The target is a carboxymuconolactone decarboxylase-like domain-containing protein from Myxococcales.

Target sequence: MSRISIPTADTAPAATRPVLQTLQRKLGRVPNLYATIGHSPGALQSMLAWEEALSRSRTISRREREQLNLHVSELNGCGYCISAHSAIGKSLGLSEQDIEAARVGAGANARENAILALARRVVRTGGHGAGGELVRAREAGLSEAEVVDVIAAVSLRSFTNAVAVIAQTELDWPKAPALPEA

Starting nanobody, numbered sequentially along the chain: QVQLVESGGGVVQPGRSLRLSCAASGFSISNYFVGWYRQAPGKQRELVASIAILEGVTNYADSVKGRFTISRDNSKNTMYLQMNSLKPEDTAVYYCARDSDWIVLLDDEPDYWGQGTQVTVSS

Modelled complex:
Amino acid sequence: MSRISIPTADTAPAATRPVLQTLQRKLGRVPNLYATIGHSPGALQSMLAWEEALSRSRTISRREREQLNLHVSELNGCGYCISAHSAIGKSLGLSEQDIEAARVGAGANARENAILALARRVVRTGGHGAGGELVRAREAGLSEAEVVDVIAAVSLRSFTNAVAVIAQTELDWPKAPALPEA
Amino acid sequence: QVQLVESGGGVVQPGRSLRLSCAASGFSISNYFVGWYRQAPGKQRELVASIAILEGVTNYADSVKGRFTISRDNSKNTMYLQMNSLKPEDTAVYYCARDSDWIVLLDDEPDYWGQGTQVTVSS
């Protein structure tokens, strides 16, 4: 049972209701986490706007973004978000192997690995001691804008991870499989 | 380059069927809110049928429920509109359109349209 209620179109704050209606129409349903964030119209609208702005900057690819989302969600222990981003990753064409690798912080090339290593540093320490990760990112060809956008993406994902973990949001995605043993 | 190309329009008698096709290129149709719109003479363009992003949930205008079926074939990157039991009121130019993907959810208008295909239902 969720510890923060999941509002419906009838019970959500007035300012959230149009956003939930749009999500229902375009997605086909309102993900429980988005509805939960919608208790705060400002938080929901800002989160969606920030997601959109980062996507439009085209610094990191949608594949790289979902790899980051999976890894950050794994590090933060967010089962809801791991399951949601596994489903999203599959819709973007990530294989089951791609998803498993991303969850443990492994990409397919130097650039992807540098992105994931930087993301892990931000999660683990808030950025303290990131000199090696920054050197690695630059050697892999990340620009200053790409580095900042990786950091921004971690912050966005950590926000949604924290809401889901605190709320114990009821899962409305296919449950992600357990990771294979090493 | 994003493109949407409609086909399958024509002139038919009431009660007959037509199947419209919309071939998409430059994007994956499964990642976007997509739909069929129509514009009758002297009227505003209206959404007829849509496929939501998650699990292919479909929605229909009340005027076409039970008669029209929207579908997609992701392997061919193509969307379809099966129109059964056609009525003179269905006469319109039909457009396929792309709206939002997962990230651009607050944008409330399609960003790409096909050229349109004429459907005329008359005896």

All structures and changes in binding described here are computed predictions, and none has been checked by measurement.

## Trial 1: Positions 54 and 99

Mutating the binder's leucine 54 to tyrosine and aspartate 99 to glutamate gives a design that ranks worse than the start, which remains the incumbent, or best design so far. Tyr54 keeps the backbone hydrogen bond to target Leu27 but loses contact with target Arg29, while Glu99 preserves the salt bridge to target Lys26. Neither mutation can be blamed alone.

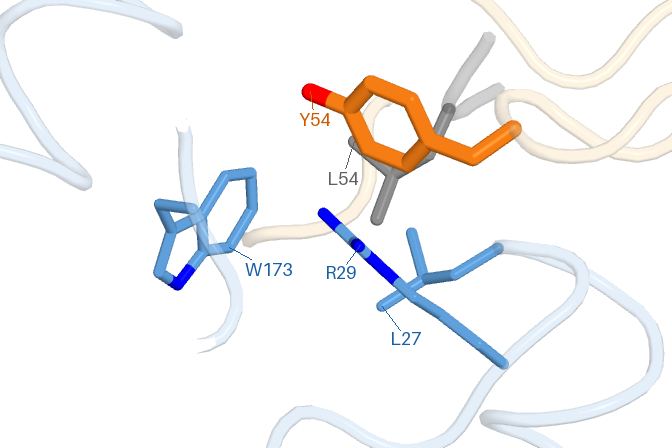
Leucine 54 to tyrosine, with the old side chain gray, the new one orange, and target Leu27, Arg29 and Trp173 blue. Each close-up shows one of several predicted models, with close polar atoms joined by dashes; the text goes by what most predictions agree on, which may be fewer bonds.

## Trial 2: Position 101

With aspartate 101 to glutamine, in CDR3, the nanobody is predicted to bind worse. Asp101 forms a salt bridge with target Arg62, which the neutral amide only grazes, suggesting that the charge matters.

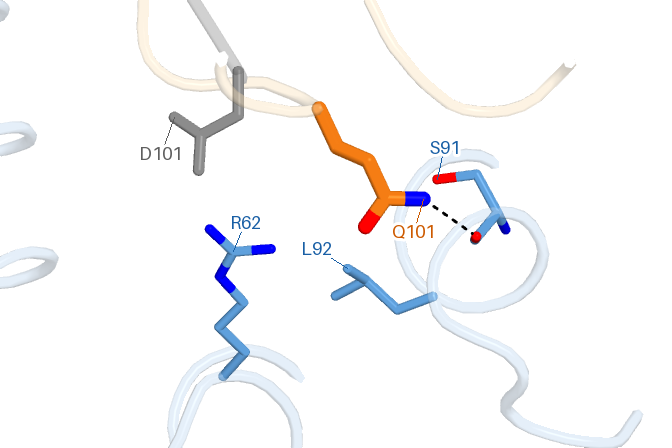
Aspartate 101 to glutamine, with target Arg62, Ser91 and Leu92.

## Trial 3: Positions 33 and 52

Phenylalanine 33 to methionine and alanine 52 to serine together rank far worse. In the incumbent, Phe33 lies against target Arg25 and Lys26, and Ala52 against target Leu27. The mutant cannot be placed reliably, so its contacts offer no explanation.

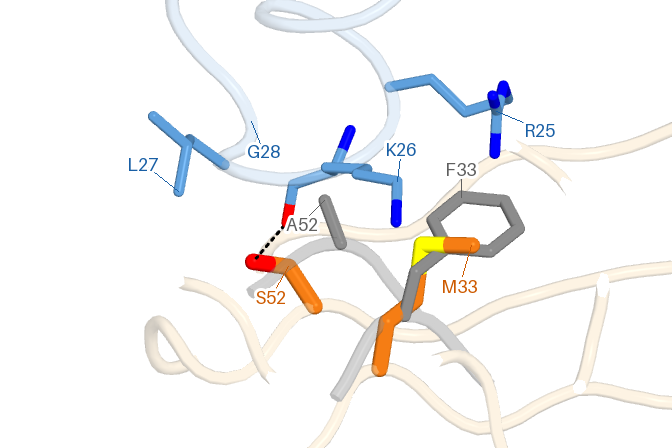
Alanine 52 to serine and phenylalanine 33 to methionine, with target Arg25 through Gly28.

## Trial 4: Positions 28, 53 and 103

Serine 28 to threonine, isoleucine 53 to leucine and isoleucine 103 to tyrosine improve the modelled interface, and all are carried forward. Thr28 makes no lasting contact, and Leu53 reproduces the contacts of isoleucine. Where Ile103 rests on target Ser55, however, Tyr103 reaches target Glu51 and Arg65 and hydrogen-bonds to Glu66 and Asn69. A hydroxyl-bearing ring plausibly suits this polar patch, although the trial does not isolate it.

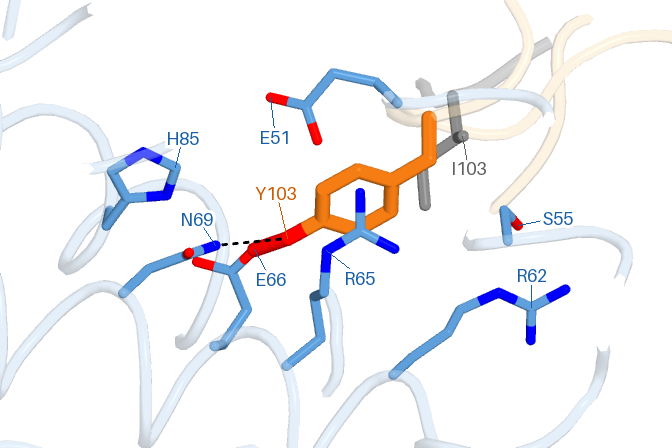
Isoleucine 103 to tyrosine, with target Glu51, Ser55, Arg65, Glu66 and Asn69.

## Trial 5: Positions 54 and 55

Leucine 54 to phenylalanine and glutamate 55 to phenylalanine are expected to make a stronger binder, which becomes the incumbent. Phe54 retains target Leu27 and Trp173 and extends to Ile88 and Ser91. Glu55 merely brushes target Arg29, whereas Phe55 covers target Gly28, Arg29 and Trp173. Together, these CDR2 rings probably bury more nonpolar surface.

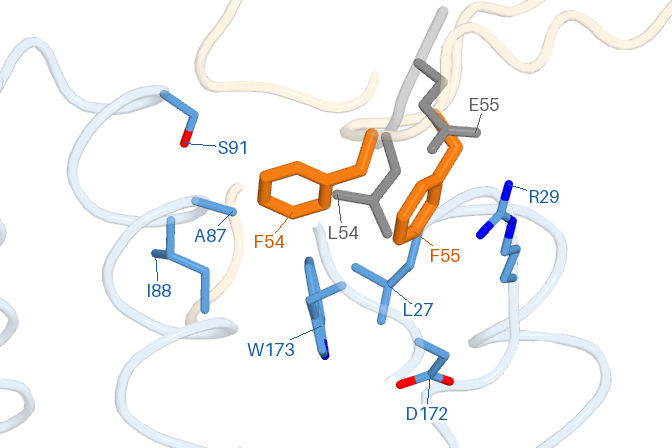
Leucine 54 and glutamate 55 to phenylalanine, with target Leu27, Arg29, Ile88, Ser91 and Trp173.

## Trial 6: Positions 33, 53 and 108

Phenylalanine 33 to glutamate, leucine 53 to threonine and aspartate 108 to leucine leave the design far less likely to bind, by the model. The mutations replace nonpolar side chains along target Arg25, Lys26 and Leu27 and remove a carboxylate paired with Arg25. No dependable bound structure emerges to show which change matters.

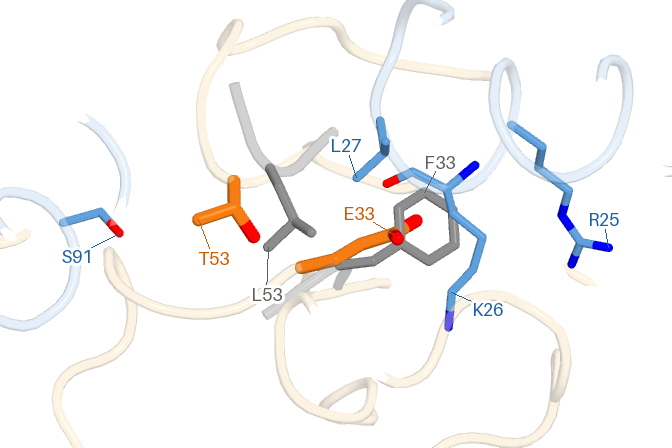
Phenylalanine 33 to glutamate and leucine 53 to threonine, with target Arg25, Lys26, Leu27 and Ser91.

## Trial 7: Positions 102 and 105

With tryptophan 102 to arginine and leucine 105 to arginine, the modelled interface deteriorates. Trp102 nestles among target Leu27, Tyr34, Ile88 and Trp173, but Arg102 meets only target Leu92. Position 105 leaves target Leu23, Lys26 and Leu27 for a salt bridge with Glu52, near the like charge of target Arg56. These largely hydrophobic sites appear unsuited to charged side chains.

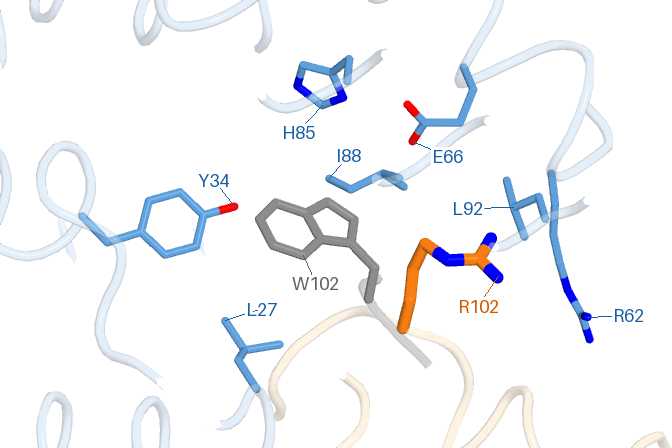
Tryptophan 102 to arginine, with target Leu27, Tyr34, Ile88 and Leu92.

## Trial 8: Position 103

Tyrosine 103 to serine ranks worse. Serine hydrogen-bonds to target Ser55 and the Glu52 backbone instead of Glu66 and Asn69. Binder Trp102 also loses target Leu27, Tyr34 and Trp173, so the tyrosine may help seat its neighbor.

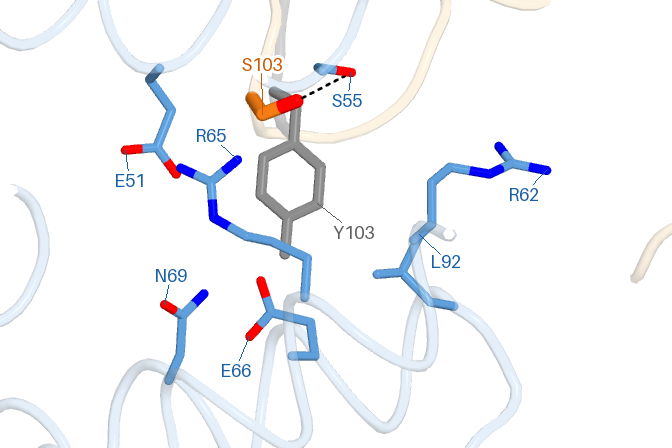
Tyrosine 103 to serine, with target Glu51, Ser55, Glu66 and Asn69.

## Trial 9: Position 33

The mutant with phenylalanine 33 to isoleucine, in CDR1, is predicted to bind better and becomes the incumbent. Ile33 keeps contact with target Lys26 but gives up Arg25. Binder Asn59 now lies against that arginine and hydrogen-bonds to its backbone, perhaps because the smaller side chain leaves room.

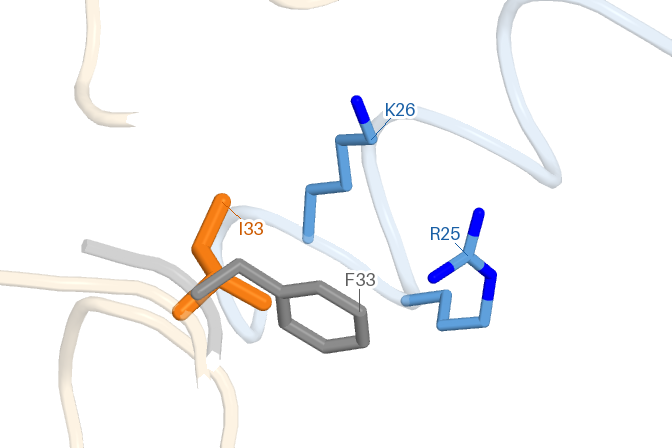
Phenylalanine 33 to isoleucine, with target Arg25 and Lys26.

## Trial 10: Positions 53 and 101

Leucine 53 to valine with aspartate 101 to proline is expected to give a much weaker binder. Val53 disengages, and the backbone hydrogen bonds from binder positions 53 and 54 to target Lys26 and Leu27 disappear. Proline also forfeits the salt bridge to target Arg62. Either loss could contribute.

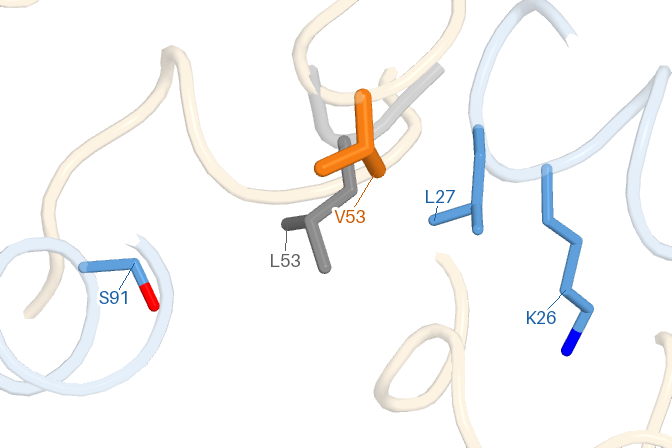
Leucine 53 to valine, with target Lys26, Leu27 and Ser91.

## Trial 11: Position 54

Phenylalanine 54 to isoleucine ranks far worse. The ring spans target Leu27, Ala87, Ile88, Ser91 and Trp173, whereas isoleucine retains only Trp173 and loses the backbone bond to Leu27. Leucine and tyrosine both keep that bond in earlier designs, so branching next to the backbone may be the difficulty.

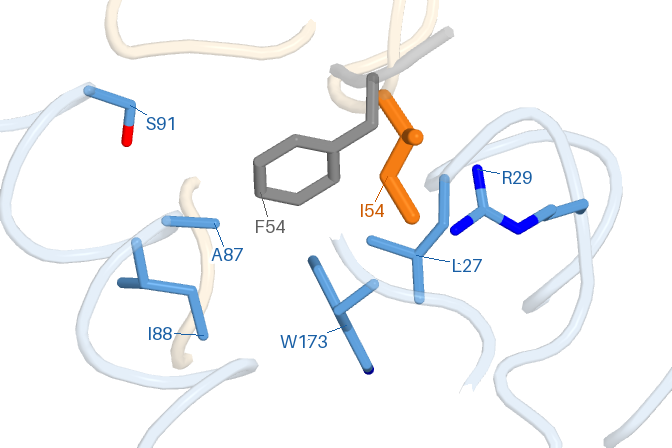
Phenylalanine 54 to isoleucine, with target Leu27, Ala87, Ile88, Ser91 and Trp173.

## Trial 12: Positions 33, 103 and 107

After isoleucine 33 to tyrosine, tyrosine 103 to arginine and aspartate 107 to tyrosine, the modelled interface deteriorates sharply. Tyr33 gains a hydrogen bond to target Arg25. Arg103 pairs with target Glu66 but sits near Arg62 and Arg65, whose repulsion may offset the gain. Tyr107 loses the aspartate's salt bridge to target Arg56, and binder positions 104, 105 and 107 lose their backbone bonds to target Lys26.

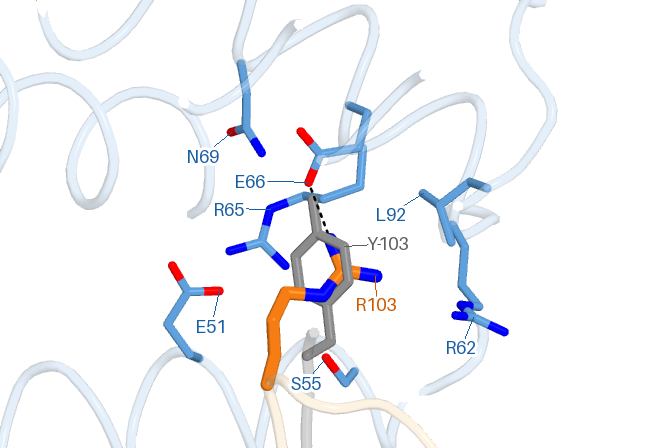
Tyrosine 103 to arginine, with target Arg62, Arg65 and Glu66.

## Trial 13: Position 103

Tyrosine 103 to proline makes the design less likely to bind, by the model. Proline touches target Glu51 and Ser55 but has no polar side chain to offer Glu66 and Asn69. Binder Trp102 also loses target Trp173, suggesting that the disturbance spreads along the loop.

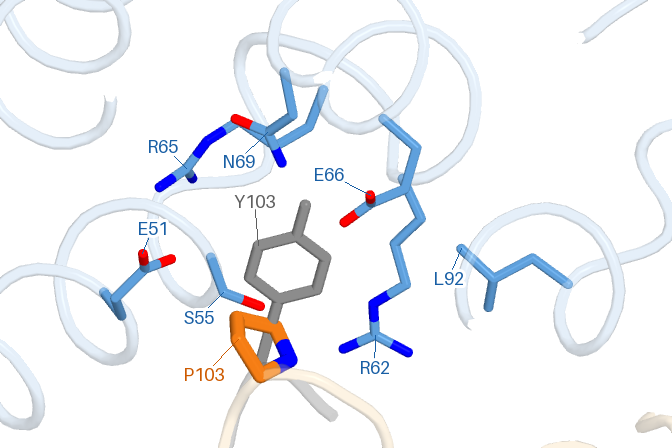
Tyrosine 103 to proline, with target Glu51, Ser55, Glu66 and Asn69.

## Trial 14: Positions 50 and 106

The design with serine 50 to glutamate and leucine 106 to lysine is predicted to bind worse. Glu50 turns a glancing contact with target Arg25 into a salt bridge, although binder Asn59 no longer rests against that arginine. Lys106 abandons the leucine's place on target Leu48 and Ala49. The new ion pair apparently fails to repay the lost packing.

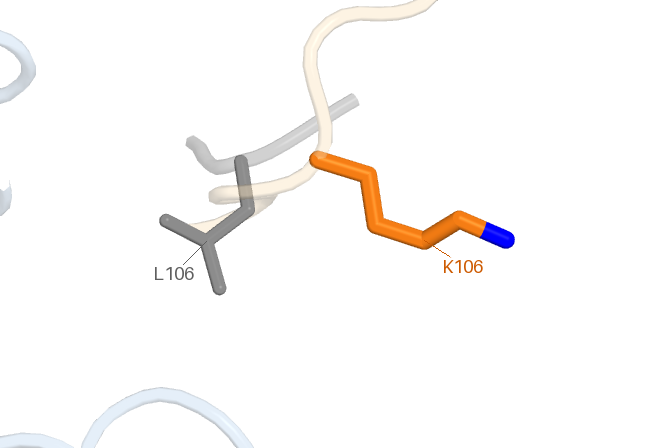
Leucine 106 to lysine, with the old binder laid onto the new pose and no target residue near enough to draw.

## Trial 15: Positions 59, 100 and 102

Asparagine 59 to tyrosine, serine 100 to tyrosine and tryptophan 102 to asparagine rank far worse. Tyr59 loses the hydrogen bond to the backbone of target Arg25, and position 100 stays peripheral. Asn102 only skims target Leu27 and Arg62. Vacating the tryptophan's hydrophobic site is a likely cause, though it is not tested alone.

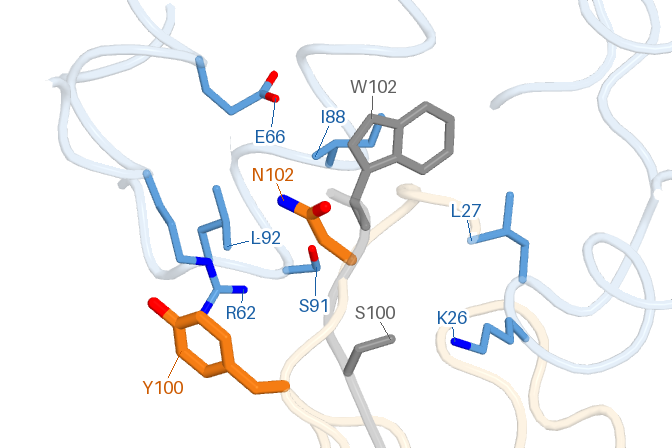
Tryptophan 102 to asparagine and serine 100 to tyrosine, with target Lys26, Leu27, Arg62 and Ile88.

## Trial 16: Position 103

Tyrosine 103 to serine, now in the Ile33 background, is again expected to give a weaker binder. Serine exchanges the bonds to target Glu66 and Asn69 for bonds to Ser55 and the Glu52 backbone. Binder Trp102 once more leaves target Leu27, Tyr34 and Trp173, supporting the inference that the neighboring rings work together.

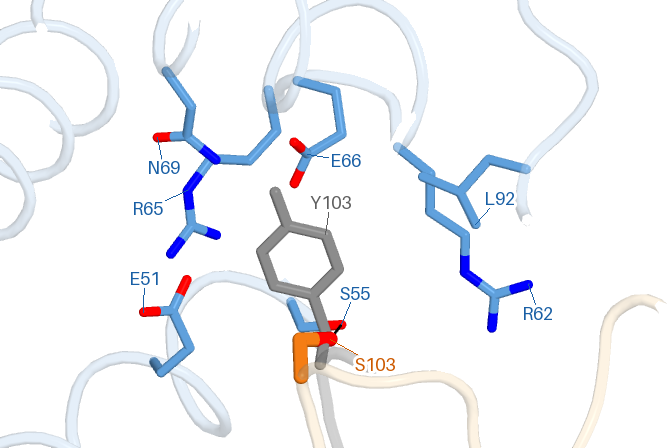
Tyrosine 103 to serine, with target Ser55, Arg62, Arg65, Glu66 and Asn69.

## What the predictions favor

The best design comes from trial 9 and ranks far better than the start. It carries Thr28, Ile33, Leu53, Phe54, Phe55 and Tyr103.

Final sequence: QVQLVESGGGVVQPGRSLRLSCAASGFTISNYIVGWYRQAPGKQRELVASIALFFGVTNYADSVKGRFTISRDNSKNTMYLQMNSLKPEDTAVYYCARDSDWYVLLDDEPDYWGQGTQVTVSS

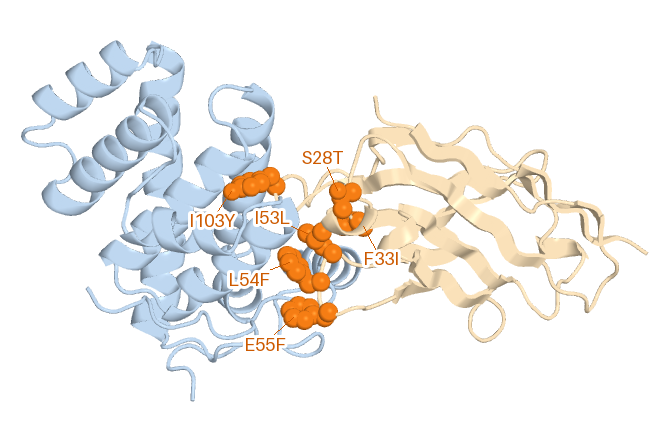
The final complex, with the target pale blue, the binder pale orange and side chains that differ from the start as orange spheres.

The predictions favor a binder that grips target Lys26 and Leu27 with backbone hydrogen bonds from CDR2 and CDR3 and covers the nonpolar surface around target Leu27, Ile88 and Trp173. Binder Phe54, Phe55 and Trp102 provide that cover, while Tyr103 reaches the polar patch at target Glu66 and Asn69.

Single mutations support phenylalanine at binder position 54, tyrosine at 103, aspartate at 101 opposite target Arg62, and isoleucine over phenylalanine at 33. The case for aromatic rings at 55 and 102, and for leucines at 53, 105 and 106, rests on contacts and combined mutations.

The same predictions argue against branching next to the backbone at 54 and possibly 53, neutralizing 101, and shrinking 103. Less directly, they disfavor arginine at 103 and charged or small polar replacements at 102, 105 and 106. In these trials, a new salt bridge does not make up for lost hydrophobic packing and backbone bonds.